Engineer: The target is a conjugal transfer protein from Eubacteriales: MKEIVTKATVGLRSKKTHEIVAVYPNLVEGLNQEVEKMVKDWYYVQGCANEETLRHCFVDILRENELH

The starting binder is a nanobody, numbered sequentially rather than by an antibody scheme: EVQLVESGGGVVQPGGSLRLSCAASGFTFSDYYMYWYRQAAGIERELIASISDDGDTDYVDSVKGRFTISRDNSENTMYLQMNSLRAEDTGLYYCAAMDDGYTLFGPNYWGQGTLVTVSS

Where is the site?

Analyst: It spans a target loop, K15 to H18, a strand including C57, F58 and V59, and helical residues such as E36, K40 and L54. All structures and outcomes here are computed predictions, with no measurements behind them. The starting binder has no reliable pose. Each mutant is compared with its parent, the best design so far.

Engineer: Does combining S to T at position 50, D to F at 58, D to S at 100 and L to Y at 104 weaken or strengthen the grip?

Analyst: It strengthens the predicted grip, and this mutant becomes the parent. A pose emerges: in CDR2, T50 hydrogen-bonds to the backbone of target K16, and binder F58 rests against target K16 and T17. In CDR3, S100 makes a backbone hydrogen bond to target K15, while Y104 only grazes the target. No single mutation can take the credit.

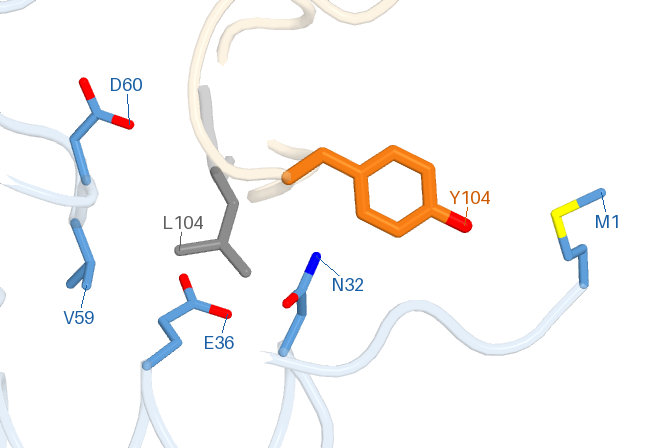
L to Y at position 104, old side chain gray and new orange, with target residues including N32, E36 and V59 in blue. The close-ups each come from a single predicted structure, whose polar contacts are dashed; only those that persist from model to model count as bonds in the text.

Engineer: Is the binder improved by D to Q at position 56?

Analyst: It appears not; predicted binding is about the same, so the parent stays. A salt bridge to target K16 becomes a hydrogen bond, apparently an adequate substitute.

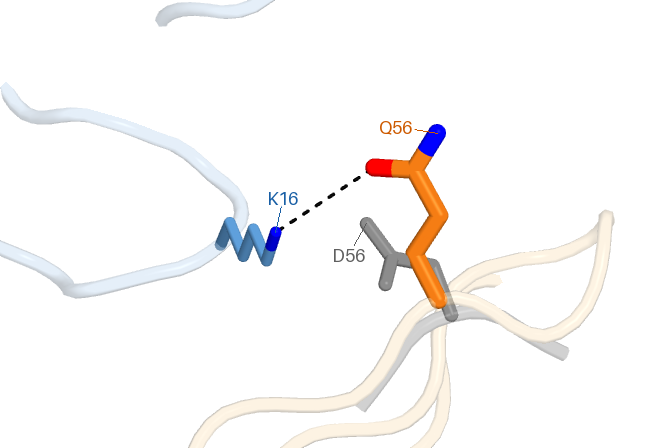
D to Q at position 56, with target K16.

Engineer: Is D to K at position 56 tolerated without loss of affinity?

Analyst: Yes, predicted affinity is essentially unchanged, and the parent stays. Lysine loses the bridge to target K16 and finds no steady partner, though other binder residues gain contacts with that loop. The bridge seems dispensable.

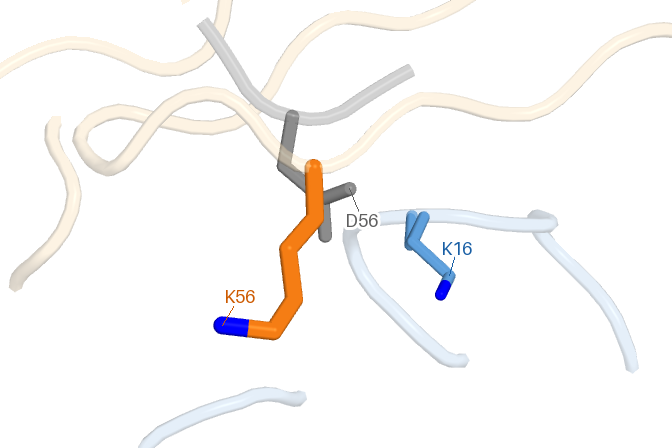
D to K at position 56, with target K16.

Engineer: True or false: M to D at position 98 changes binding very little.

Analyst: False; predicted binding deteriorates sharply. This CDR3 methionine packs against target F58, and with aspartate no reliable pose remains. A short, charged side chain probably suits that aromatic surface poorly.

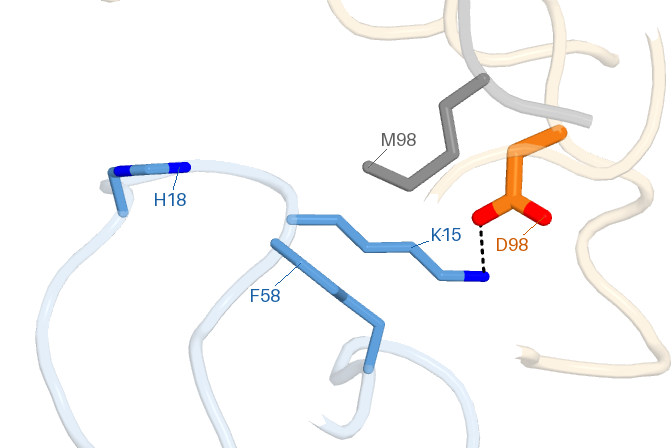
M to D at position 98, with target K15, H18 and F58.

Engineer: Tell me if binding is compromised by Y to I at position 35, D to E at 56, F to P at 58 and F to Y at 105 together.

Analyst: Yes, predicted binding is worse, and the pose becomes uncertain. In the parent, binder Y35, D56 and F58 engage the target loop, while F105 sits among target V5, V35, V59 and I61. Proline may distort the backbone, or the added hydroxyl may disturb that greasy patch, but the effects cannot be separated.

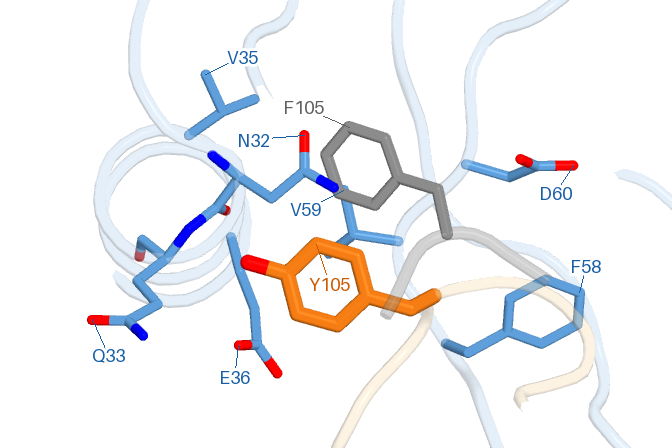
F to Y at position 105, laid onto the parent's pose, with target residues including N32, V35 and V59.

Engineer: Is the mutant with F to Y at position 58 worse than the parent?

Analyst: No, it is predicted to be equivalent, and is not kept. Either ring lies against target K16 and T17, so the hydroxyl seems to add little.

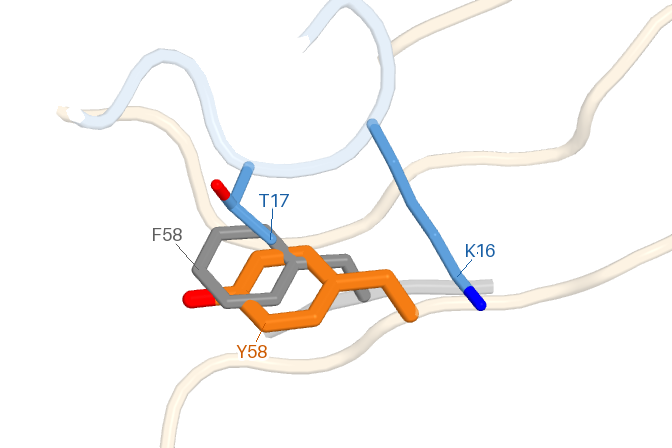
F to Y at position 58, with target K16 and T17.

Engineer: Does F to I at position 29 weaken or strengthen the grip?

Analyst: It strengthens the modelled grip and is carried forward. Neither side chain at this CDR1 position steadily touches the target. However, binder Y33 gains packing with target K16 and a hydrogen bond to H56, and binder Y35 gains packing with target K15. The effect may be indirect, through how CDR1 sits.

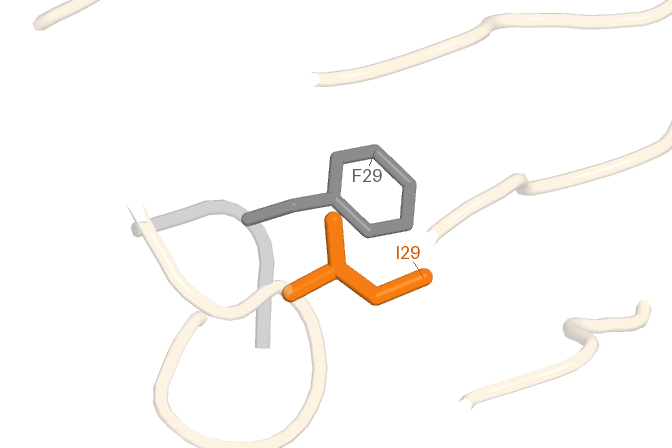
F to I at position 29, with no target residue close enough to draw.

Engineer: Is the binder improved by T to E at position 57?

Analyst: It appears not; computed binding hardly moves, and the parent stays. Threonine only brushes target K16, and glutamate makes no lasting contact.

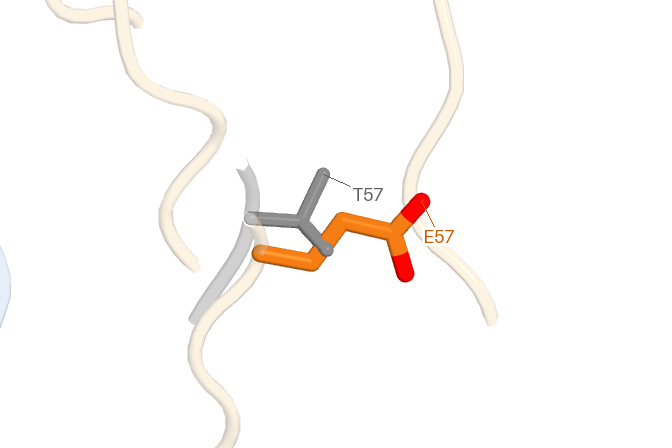
T to E at position 57, with no target residue close enough to draw.

Engineer: Is Y to D at position 35 tolerated without loss of affinity?

Analyst: Yes, and predicted affinity even improves greatly, making this the parent. Tyrosine packs against target K15 and H18 and bonds to the K15 backbone; aspartate instead hydrogen-bonds to H18. Binder Y102 and T103 gain backbone hydrogen bonds to target K15 and K40 respectively, and binder E44 meets target R63, although binder Y33, Y37 and L47 lose contacts. The smaller side chain may let CDR3 settle closer.

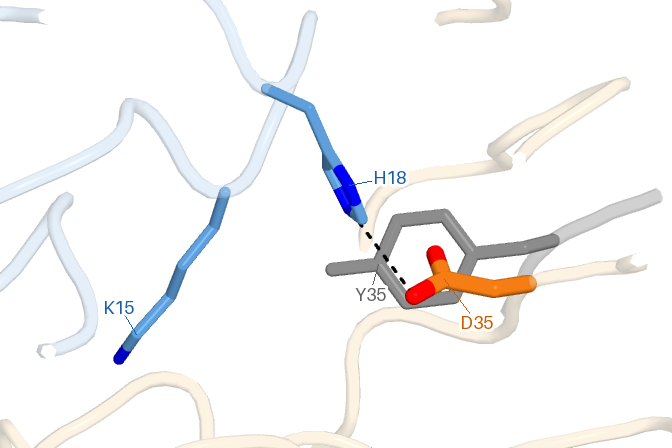
Y to D at position 35, with target K15 and H18.

Engineer: True or false: combining S to K at position 100, G to I at 101, F to W at 105 and G to E at 106 changes binding very little.

Analyst: False; predicted binding is far worse, with no dependable pose. The parent's F105 occupies the hydrophobic patch, and its G106 pairs backbone to backbone with target V59. Every replacement is larger, so crowding is plausible, but no one culprit is identifiable.

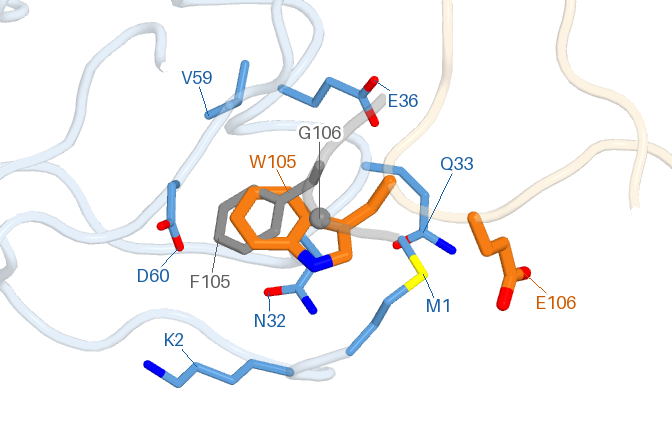
F to W at position 105 and G to E at 106, with target residues including N32, E36 and V59.

Engineer: Tell me if binding is compromised by T to S at position 50, F to D at 58, Y to R at 102 and Y to L at 104.

Analyst: Yes, severely in the prediction, and no clear pose survives. In the parent, binder T50, F58 and Y102 contact target K16, T17 and K15 respectively, while Y104 packs against target E36 and pairs with the V59 backbone. Contacts with both loop and strand are at stake.

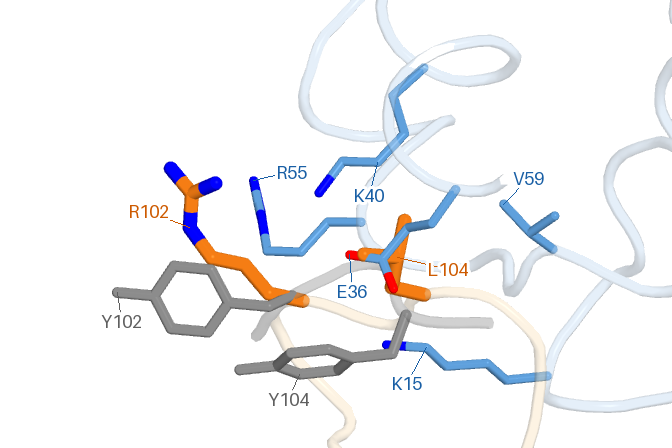
Y to L at position 104 and Y to R at 102, laid onto the parent's pose, with target residues including K15, E36 and R55.

Engineer: Is the mutant with D to T at position 99 worse than the parent?

Analyst: Yes, it is predicted to be far worse, without a settled pose. D99 makes only a backbone hydrogen bond to target K15, which doesn't explain the loss. Its side chain may help shape CDR3.

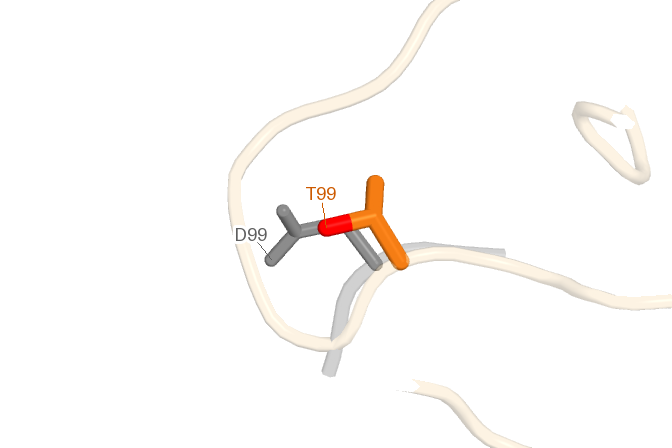
D to T at position 99, with no target residue close enough to draw.

Engineer: Does G to E at position 101 weaken or strengthen the grip?

Analyst: It greatly weakens the predicted grip. Both residues merely skim the target, but binder D35, Y102 and T103 lose hydrogen bonds to target H18, K15 and K40, despite some new contacts elsewhere. Glycine may permit a loop shape that glutamate disfavors.

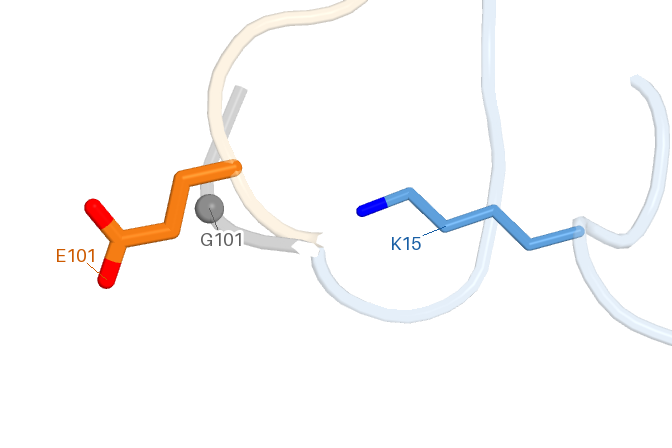
G to E at position 101, with the parent laid onto the new pose beside target K15.

Engineer: Is the binder improved by T to S at position 50 alone?

Analyst: It appears not; predicted binding worsens greatly. Threonine packs against target K16, whereas serine, a methyl group smaller, scarcely reaches K15 and K16. That packing seems important, and this mutation could by itself account for the earlier combination containing it.

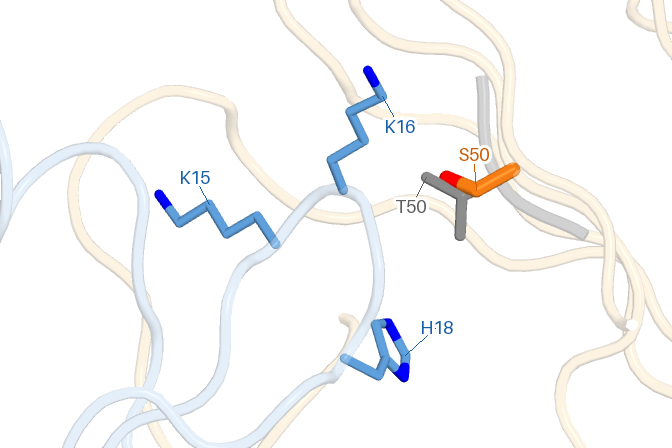
T to S at position 50, with target K15, K16 and H18.

Engineer: Is T to V at position 103 tolerated without loss of affinity?

Analyst: No, much predicted affinity is lost. Valine keeps the contacts with target K40 and the packing against L54, but loses the hydrogen bonds to the L54 and C57 backbones and the packing against target F58. Binder D35 and E44 also lose contacts. Since the shapes are so similar, threonine's hydroxyl is probably what matters.

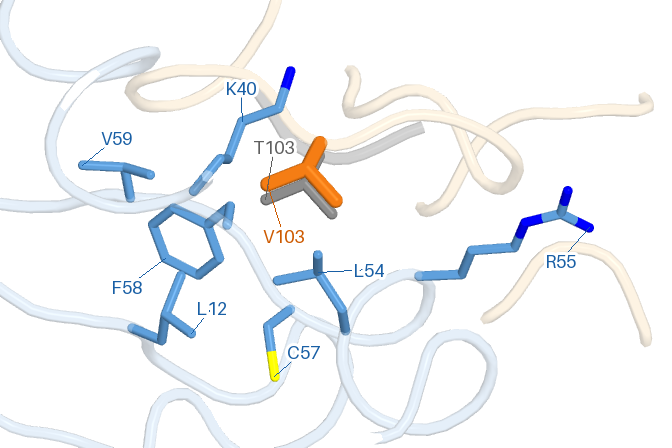
T to V at position 103, with target residues including K40, L54, C57 and F58.

Engineer: True or false: combining F to D at position 58, S to T at 100, Y to R at 102 and Y to L at 104 changes binding very little.

Analyst: False; computed binding falls steeply, and the pose is unresolved. Even with T50 intact, removing the rings that lie against target T17 and E36 may be costly, as may adding arginine near target K15. Their shares are unknown.

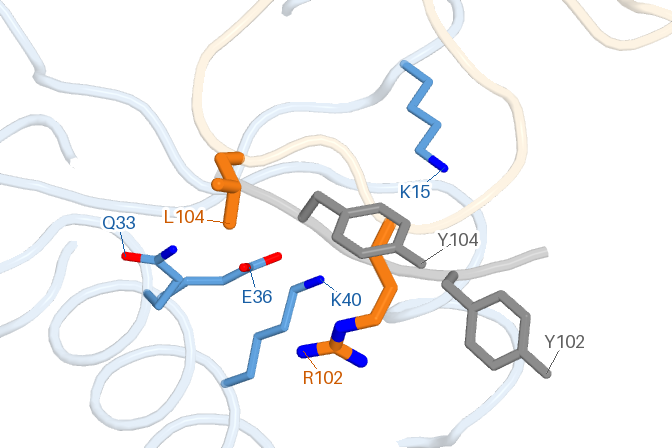
Y to L at position 104 and Y to R at 102, with target K15, Q33, E36 and K40.

Engineer: Tell me if binding is compromised by F to D at position 58, Y to R at 102, T to S at 103 and Y to L at 104.

Analyst: Yes, predicted binding is badly compromised, with no trustworthy pose. Serine retains a hydroxyl but offers less to pack against target K40, L54 and F58. The other mutations recur from the previous mutant, so serine cannot be singled out.

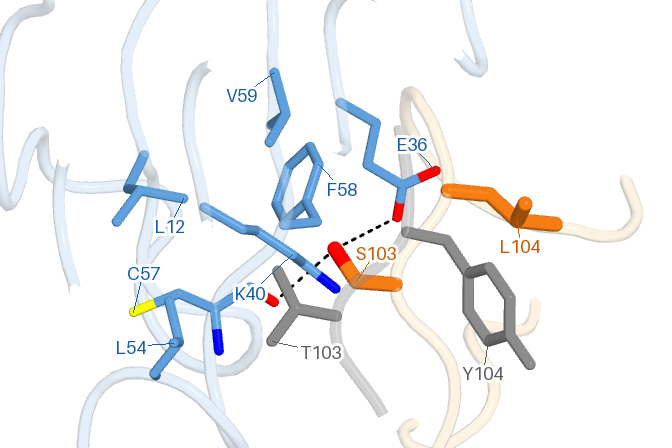
T to S at position 103 and Y to L at 104, with target residues including E36, K40, L54 and V59.

Engineer: Is the mutant with T to Q at position 50 worse than the parent?

Analyst: Yes, it is predicted to bind far worse. Packing against target K16 dwindles to a glancing touch, the pose shifts, and binder Y33, D35 and Y37 lose contacts with the target loop. Serine seems too small here, and glutamine too long.

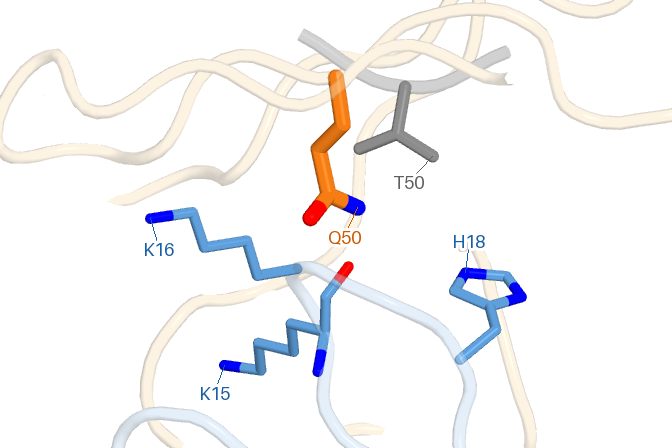
T to Q at position 50, with target K15, K16 and H18.

Engineer: Does T to K at position 103 weaken or strengthen the grip?

Analyst: It weakens the predicted grip drastically, leaving no reliable pose. Lysine probably cannot reproduce threonine's close hydrogen bonds to the target backbone, and it would bring positive charge near target K40.

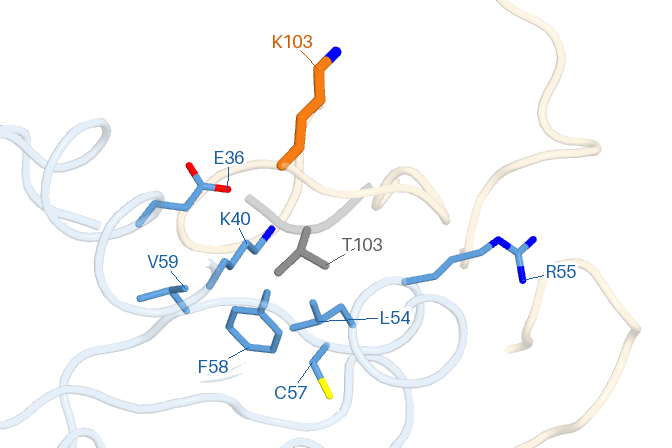
T to K at position 103, with target residues including K40, L54 and C57.

Engineer: Which design comes out best?

Analyst: The one carrying I29, D35, T50, F58, S100 and Y104, which has a confident modelled interface and is predicted to bind far better than the start: EVQLVESGGGVVQPGGSLRLSCAASGFTISDYYMDWYRQAAGIERELIATISDDGDTFYVDSVKGRFTISRDNSENTMYLQMNSLRAEDTGLYYCAAMDSGYTYFGPNYWGQGTLVTVSS

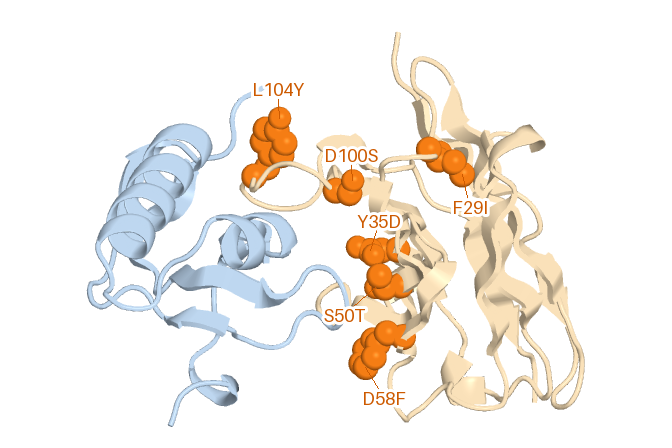
The final complex, target pale blue and binder pale orange, with side chains that differ from the start as orange spheres.

Engineer: What does this target want from a binder?

Analyst: The predictions favor a CDR3 that pairs with the backbone of target V59 through Y104 and G106, and places F105 on the hydrophobic patch. They favor threonine at 103, bonding to the backbones of target L54 and C57, and hydrophobic methionine at 98 against target F58. Binder D99 and G101 seem worth keeping, perhaps for loop shape.

At the target loop, they favor a small hydrogen-bonding aspartate at binder position 35 facing H18, and a compact, branched threonine at 50 against K16. Isoleucine at 29 appears to help indirectly. Binder position 58 accepts phenylalanine or tyrosine, and 56 and 57 tolerate changes of charge.

They disfavor aspartate at 98, glutamate at 101, valine or lysine at 103, and shrinking or lengthening residue 50. Removing the binder's aromatics at 58, 102 and 104 also looks costly, though that evidence, like the evidence for F105, comes only from combined mutations.